User: An isoleucine on a helix, with charged and polar neighbors around it, marks this site on a transcriptional repressor from Chitinophagaceae.

The target sequence is: MELDIKEAIREKGLKITPVRLQVLRILSKDHLALSHADLEGSIEDADRITLYRVLNDFEEAGLVHKVVDQAGVARFAFCKNDCSHGHHVDNHVHFNCEQCGKMFCLEKTEAPAVKVPRGFKAAGQHTVVYGTCKDCGVQQ

The starting nanobody is: QVQLVESGGGLVQVGGSLRLSCVVSGSVEVHLGEGWYRQAPGKRREMVADIFANTRIHYAGSVKGRFTISRDNAKKTSYLQMNNVKPEDTGVYYCRLDGYEDYWGQGTQVTVSS

How do they meet?

Reply: All structures here are computed, so every effect on binding is a prediction rather than a measurement. That isoleucine, target Ile26, lies against Val30 and Leu32 of the binder's CDR1 loop, numbering sequentially along each chain. In CDR2, Phe52 rests on target Leu32, Leu34 and Lys102, and Arg56 pairs with target Asp38. In CDR3, Asp98 pairs with target Lys29. Each trial makes one or more swaps in the template, the best binder so far.

User: Is the Gly99Ser variant predicted to bind less well than the template?

Reply: Yes, weaker binding is predicted. Gly99 in CDR3 only grazes target Lys29, and the serine variant cannot be placed reliably. The loop may need glycine's small size or backbone freedom.

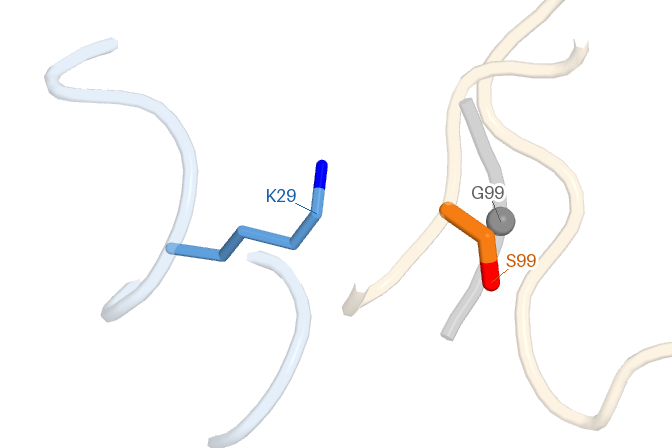
Gly99Ser is laid onto the template's pose near target Lys29, with old side chains gray, new ones orange and target residues blue. Throughout, dashed lines are the polar contacts of just the one model drawn; the text counts only contacts that most of the models share.

User: Should I expect Asn54Arg to leave binding intact, or change it?

Reply: Expect a change for the better, making this the template. Asn54 in CDR2 hardly reaches target Gly41, whereas arginine hydrogen-bonds to that residue's backbone and forms a salt bridge with target Glu44. Binder His31 also gains a hydrogen bond to that glutamate. Arginine's reach and charged tip probably suit this acidic edge.

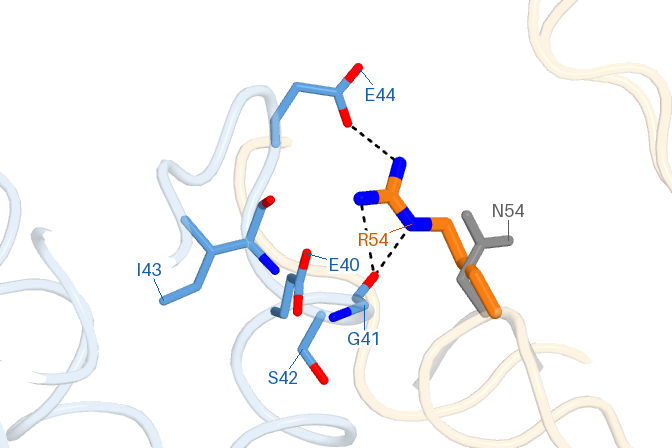
Asn54Arg is shown with target residues Glu40 through Glu44.

User: True or false: on this new template, Gly99Ser would be expected to favor binding.

Reply: False; it is again predicted to disfavor binding. Glycine still just brushes target Lys29, and the variant has no dependable pose. Binder Arg54 apparently does not make serine acceptable here.

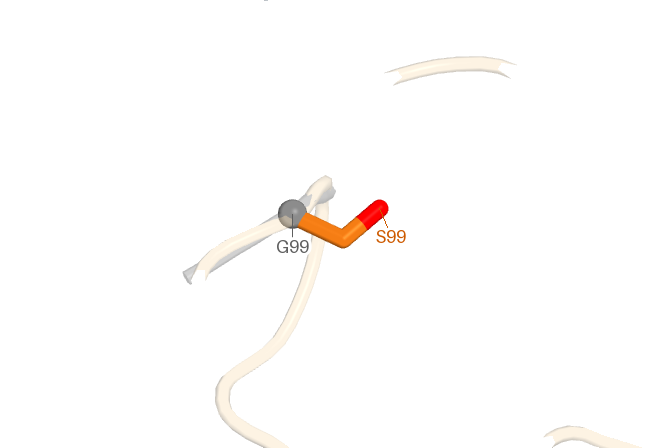
Gly99Ser is shown with no target residue close enough to draw.

User: Will the target be bound less tightly after Leu32Ile, as modeled?

Reply: No, more tightly by prediction, and the swap joins the template. Both side chains lie against target Ile26, so that contact alone does not explain the gain. Elsewhere, binder Asp50 gains a salt bridge with target Lys102 and binder Ala53 meets target Gly41, although binder Arg96 approaches the like-charged target Lys29. The different branching may subtly reseat the nanobody.

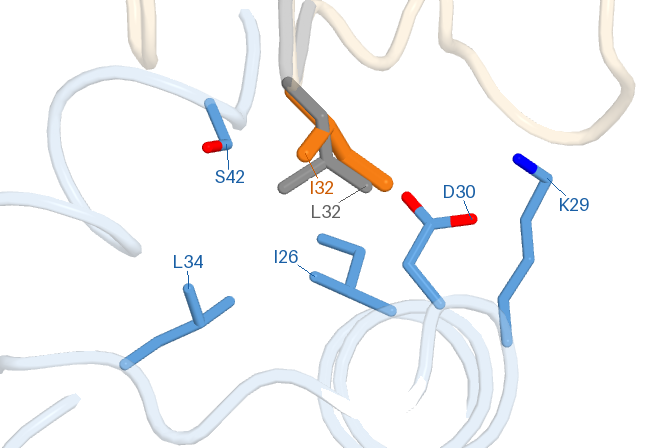
Leu32Ile is shown among target Ile26, Leu34 and Ser42.

User: Would weaker binding be expected from Arg54Lys?

Reply: Yes, much weaker binding is expected. Binder Arg54 hydrogen-bonds to the backbones of target Gly41 and Ile43 while pairing with Glu44; with lysine, no trustworthy arrangement emerges. Positive charge alone seems insufficient, perhaps because lysine lacks arginine's broad array of hydrogen-bond donors.

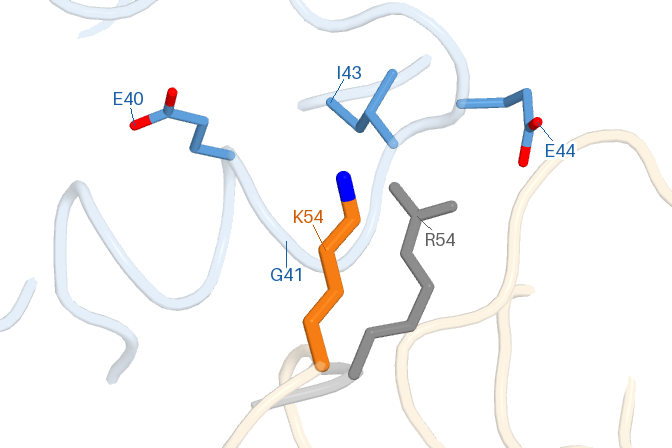
Arg54Lys is laid onto the template's pose beside target Gly41, Ile43 and Glu44.

User: Should I expect Ile32Ser to preserve binding, or change it?

Reply: Expect a large change for the worse. Binder Ile32 covers target Ile26, and the serine variant's placement is uncertain. A small polar group probably cannot replace that hydrophobic cover.

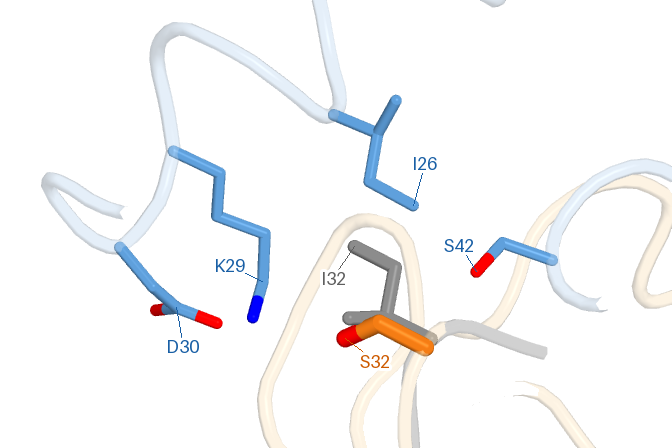
Ile32Ser is shown near target Ile26, Lys29, Asp30 and Ser42.

User: True or false: relative to the template, Arg54Met would be predicted to favor binding.

Reply: False; it is computed to disfavor binding. Methionine leans on target Gly41 but gives up arginine's backbone hydrogen bonds and its salt bridge to target Glu44. Binder Phe52 and Ala53 also lose contact with target Asp38 and Gly41, respectively. Length without arginine's polar tip appears inadequate.

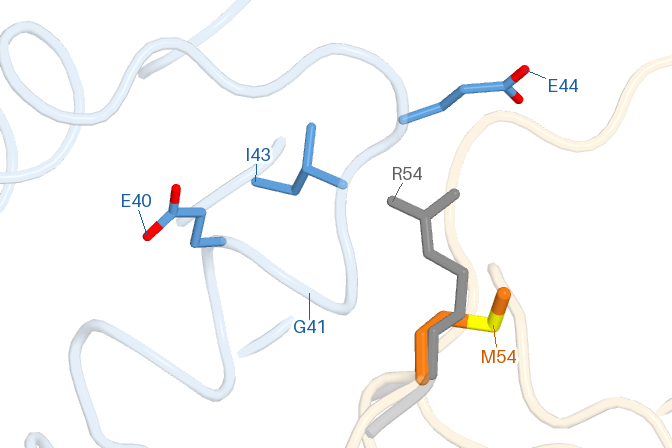
Arg54Met is shown beside target Gly41, Ile43 and Glu44.

User: Is the target expected to be held less tightly after Ala53Tyr?

Reply: Yes, far less tightly, the prediction says. Ala53 in CDR2 nestles against target Asp38 and Gly41, and the tyrosine variant finds no convincing fit. A space that suits a methyl group may be too shallow for a ring.

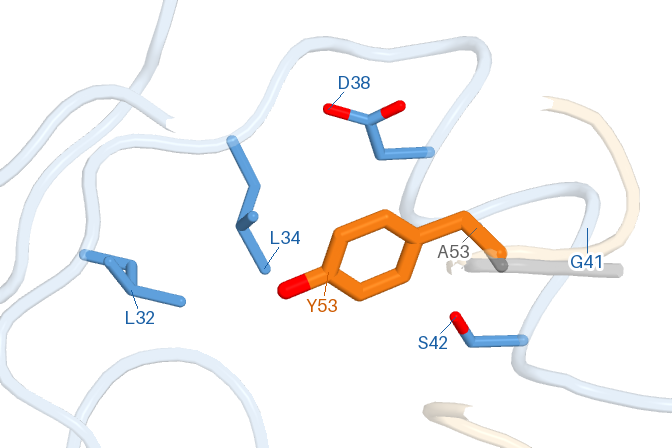
Ala53Tyr is shown with target Leu34, Asp38, Gly41 and Ser42.

User: Would the Phe52Tyr variant be expected to bind less well than the template?

Reply: Yes, far poorer binding is predicted. Binder Phe52 sits among target Leu32, Leu34, Asp38 and Lys102, while the variant cannot be positioned with confidence. Tyrosine adds only a hydroxyl, which might crowd this patch or be buried without a partner.

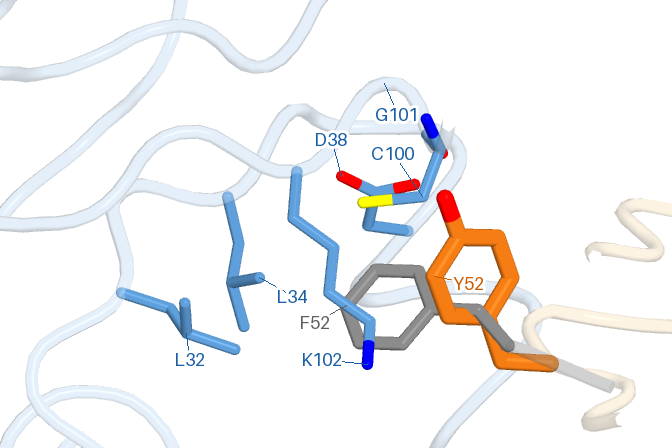
Phe52Tyr is laid onto the template's pose among target Leu32, Leu34, Asp38 and Lys102.

User: Should I expect Val30Tyr to leave binding intact, or alter it?

Reply: Expect it to become much worse. Binder Val30 presses on target Ile26, and no reliable complex is modeled with tyrosine. The likely difficulty is bulk where CDR1 runs close to the helix.

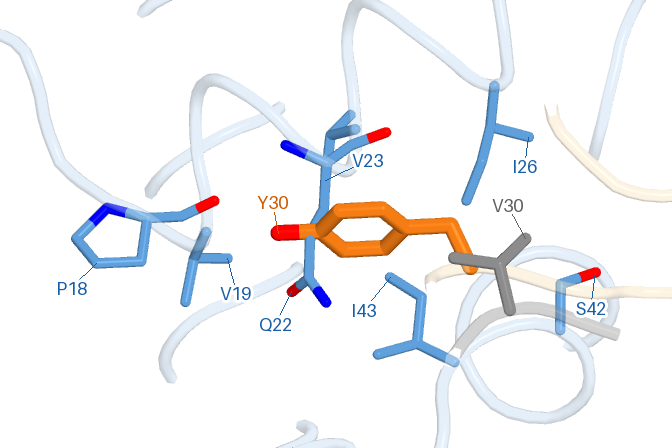
Val30Tyr is laid onto the template's pose near target Gln22, Val23, Ile26 and Ile43.

User: True or false: Val28Tyr/Glu29Leu/His58Asn would be expected to favor binding.

Reply: False; predicted binding is about the same, so the template stays. In CDR1, position 28 still skims target Glu44, and position 29 keeps its backbone hydrogen bond to it, which needs no particular side chain. In CDR2, Asn58 retains histidine's contact with target Cys100 but not Cys136. CDR3 gains polar links to target Arg25 and Lys29, while binder Ala53 leaves target Gly41. These positions may be tolerant, or the effects may cancel.

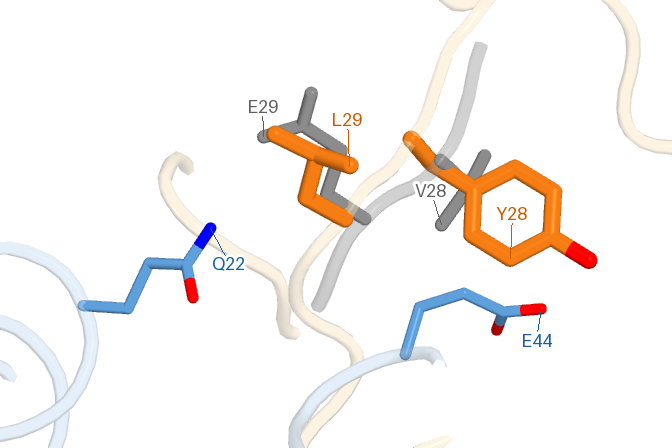
Val28Tyr/Glu29Leu is shown with target Gln22 and Glu44.

User: Will the target be bound less tightly after Tyr100Ile, as computed?

Reply: Yes, a far looser hold is predicted. Tyr100 in CDR3 hydrogen-bonds to target Gln22 and lies along Arg25. The isoleucine variant has no credible pose, leaving open whether lost contacts or branching next to the backbone is responsible.

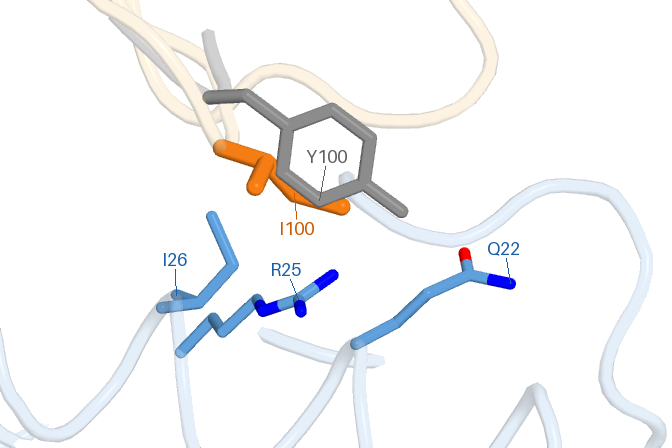
Tyr100Ile is shown against target Gln22, Arg25 and Ile26.

User: Would Glu29Thr be expected to weaken binding?

Reply: No; better binding is predicted, and this becomes the template. Threonine keeps the backbone hydrogen bond with target Glu44 and adds a hydrogen bond to target Gln22, for which its short polar side chain seems well placed. Target Arg25 also gains a salt bridge with binder Glu101 and a hydrogen bond to the backbone of binder Tyr100.

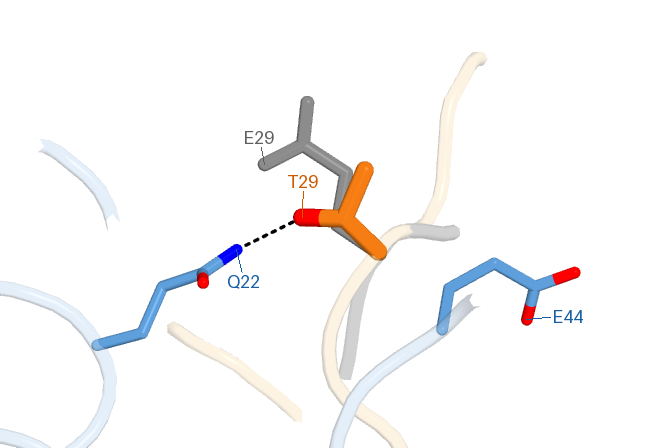
Glu29Thr is shown with target Gln22 and Glu44.

User: Should I expect Gly99Asp to leave binding as it is, or change it?

Reply: Expect a change, much for the worse. Glycine makes only glancing contact with target Lys29, and despite that nearby positive charge, the aspartate variant lacks a clear placement. Together with serine's results, this suggests a constraint on space or loop shape.

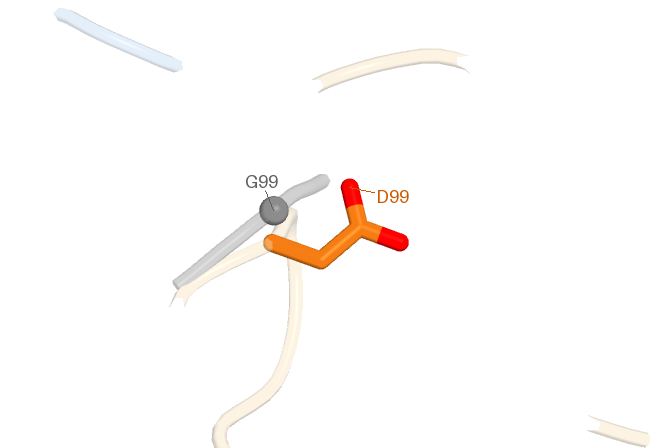
Gly99Asp is shown with no target residue near enough to draw.

User: True or false: relative to the template, Arg56Leu would be expected to favor binding.

Reply: False; it is predicted to disfavor binding strongly. Binder Arg56 forms a salt bridge with target Asp38 and a hydrogen bond to the backbone of target Cys100. Leucine's side chain can make neither, which may be why the variant's position is unresolved.

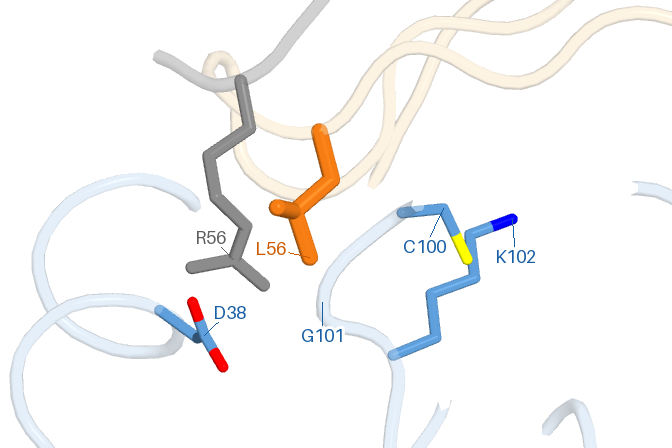
Arg56Leu is shown near target Asp38, Cys100, Gly101 and Lys102.

User: Is the target predicted to be bound less tightly after Glu101Leu?

Reply: Yes, less tightly, as modeled. Glu101 in CDR3 pairs with target Arg25, which leucine scarcely reaches. Binder His31 and Arg54 also lose their polar links to target Glu44, so the cost may extend beyond the local salt bridge.

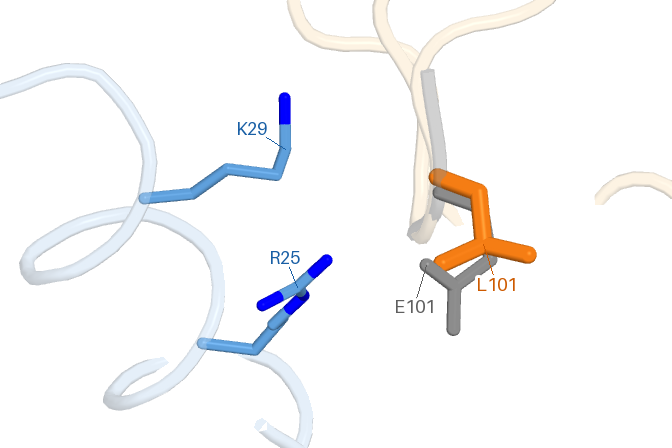
Glu101Leu is shown beside target Arg25 and Lys29.

User: Would the Asp102Gln variant be expected to bind less well?

Reply: Yes, weaker binding is predicted. Asp102 in CDR3 lightly touches target Lys29, while glutamine has no lasting partner. Binder Val30 loses contact with target Gln22, and binder Arg54 its hydrogen bond to target Gly41, though other contacts appear. The negative charge may help orient CDR3 toward the helix's basic side.

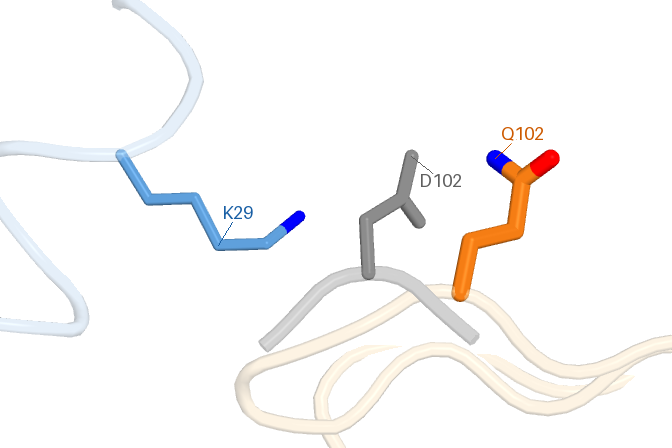
Asp102Gln is shown near target Lys29.

User: Should I expect Ile32Leu/His58Thr/Tyr100Leu to leave binding intact, or change it?

Reply: Expect a change for the better, and all three swaps enter the template. Where isoleucine touches target Ile26, the restored binder Leu32 also reaches target Asp30, Leu34 and Ser42. Binder Thr58 keeps target Cys100 but loses Cys136. Binder Leu100 still rests on target Gln22 and Arg25, without tyrosine's contact with target Glu2 or its backbone hydrogen bond to Arg25. Binder Arg96 also moves away from target Lys29. Broader CDR1 packing may help, but no single swap can take the credit, especially as isoleucine outranks leucine at position 32 when compared alone.

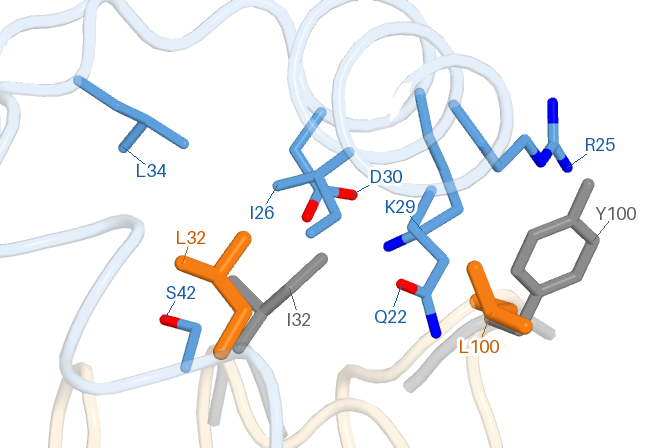
Ile32Leu/Tyr100Leu is shown with target Gln22, Arg25, Ile26, Asp30, Leu34 and Ser42.

User: Which design ranks best overall?

Reply: The one carrying Glu29Thr/Asn54Arg/His58Thr/Tyr100Leu relative to the start. It is predicted to bind far better than the starting nanobody, with moderate confidence in its interface.

Its sequence is: QVQLVESGGGLVQVGGSLRLSCVVSGSVTVHLGEGWYRQAPGKRREMVADIFARTRITYAGSVKGRFTISRDNAKKTSYLQMNNVKPEDTGVYYCRLDGLEDYWGQGTQVTVSS

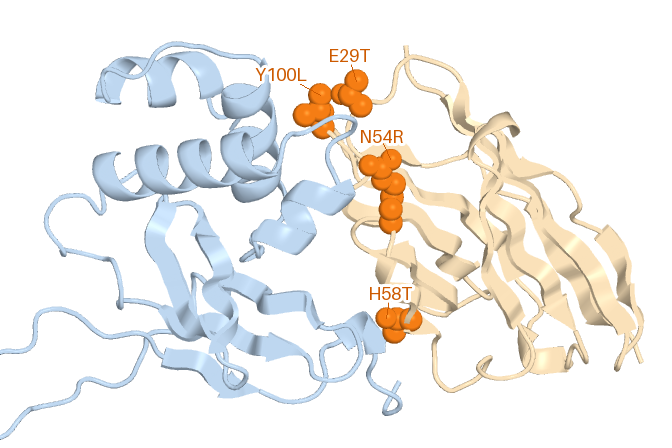
The whole complex is shown with the target pale blue, the binder pale orange and side chains that differ from the start as orange spheres.

User: What does this target want from a binder?

Reply: The predictions favor closely fitted hydrophobic contacts bordered by polar ones. In CDR1, that means Val30 and leucine or isoleucine at 32 over target Ile26, backbone hydrogen bonds to target Ser42 and Glu44, and Thr29 reaching target Gln22. In CDR2, they favor Phe52 on the target's leucines, a small Ala53, and arginines at 54 and 56, each joining a target acid to nearby target backbone.

In CDR3, they favor glycine at 99 and acidic residues at 101 and 102, which, along with Asp98, face target Arg25 and Lys29. Binder position 100 accommodates tyrosine or, alongside other swaps, leucine. Positions 28 and 58 look more permissive, though they change only in combinations.

On the binder, the predictions argue against tyrosine at 30, 52 or 53, serine at 32, a side chain at 99, isoleucine at 100 and loss of the acids at 101 or 102. They also discourage replacing either CDR2 arginine, even with a lysine at 54 that keeps the charge.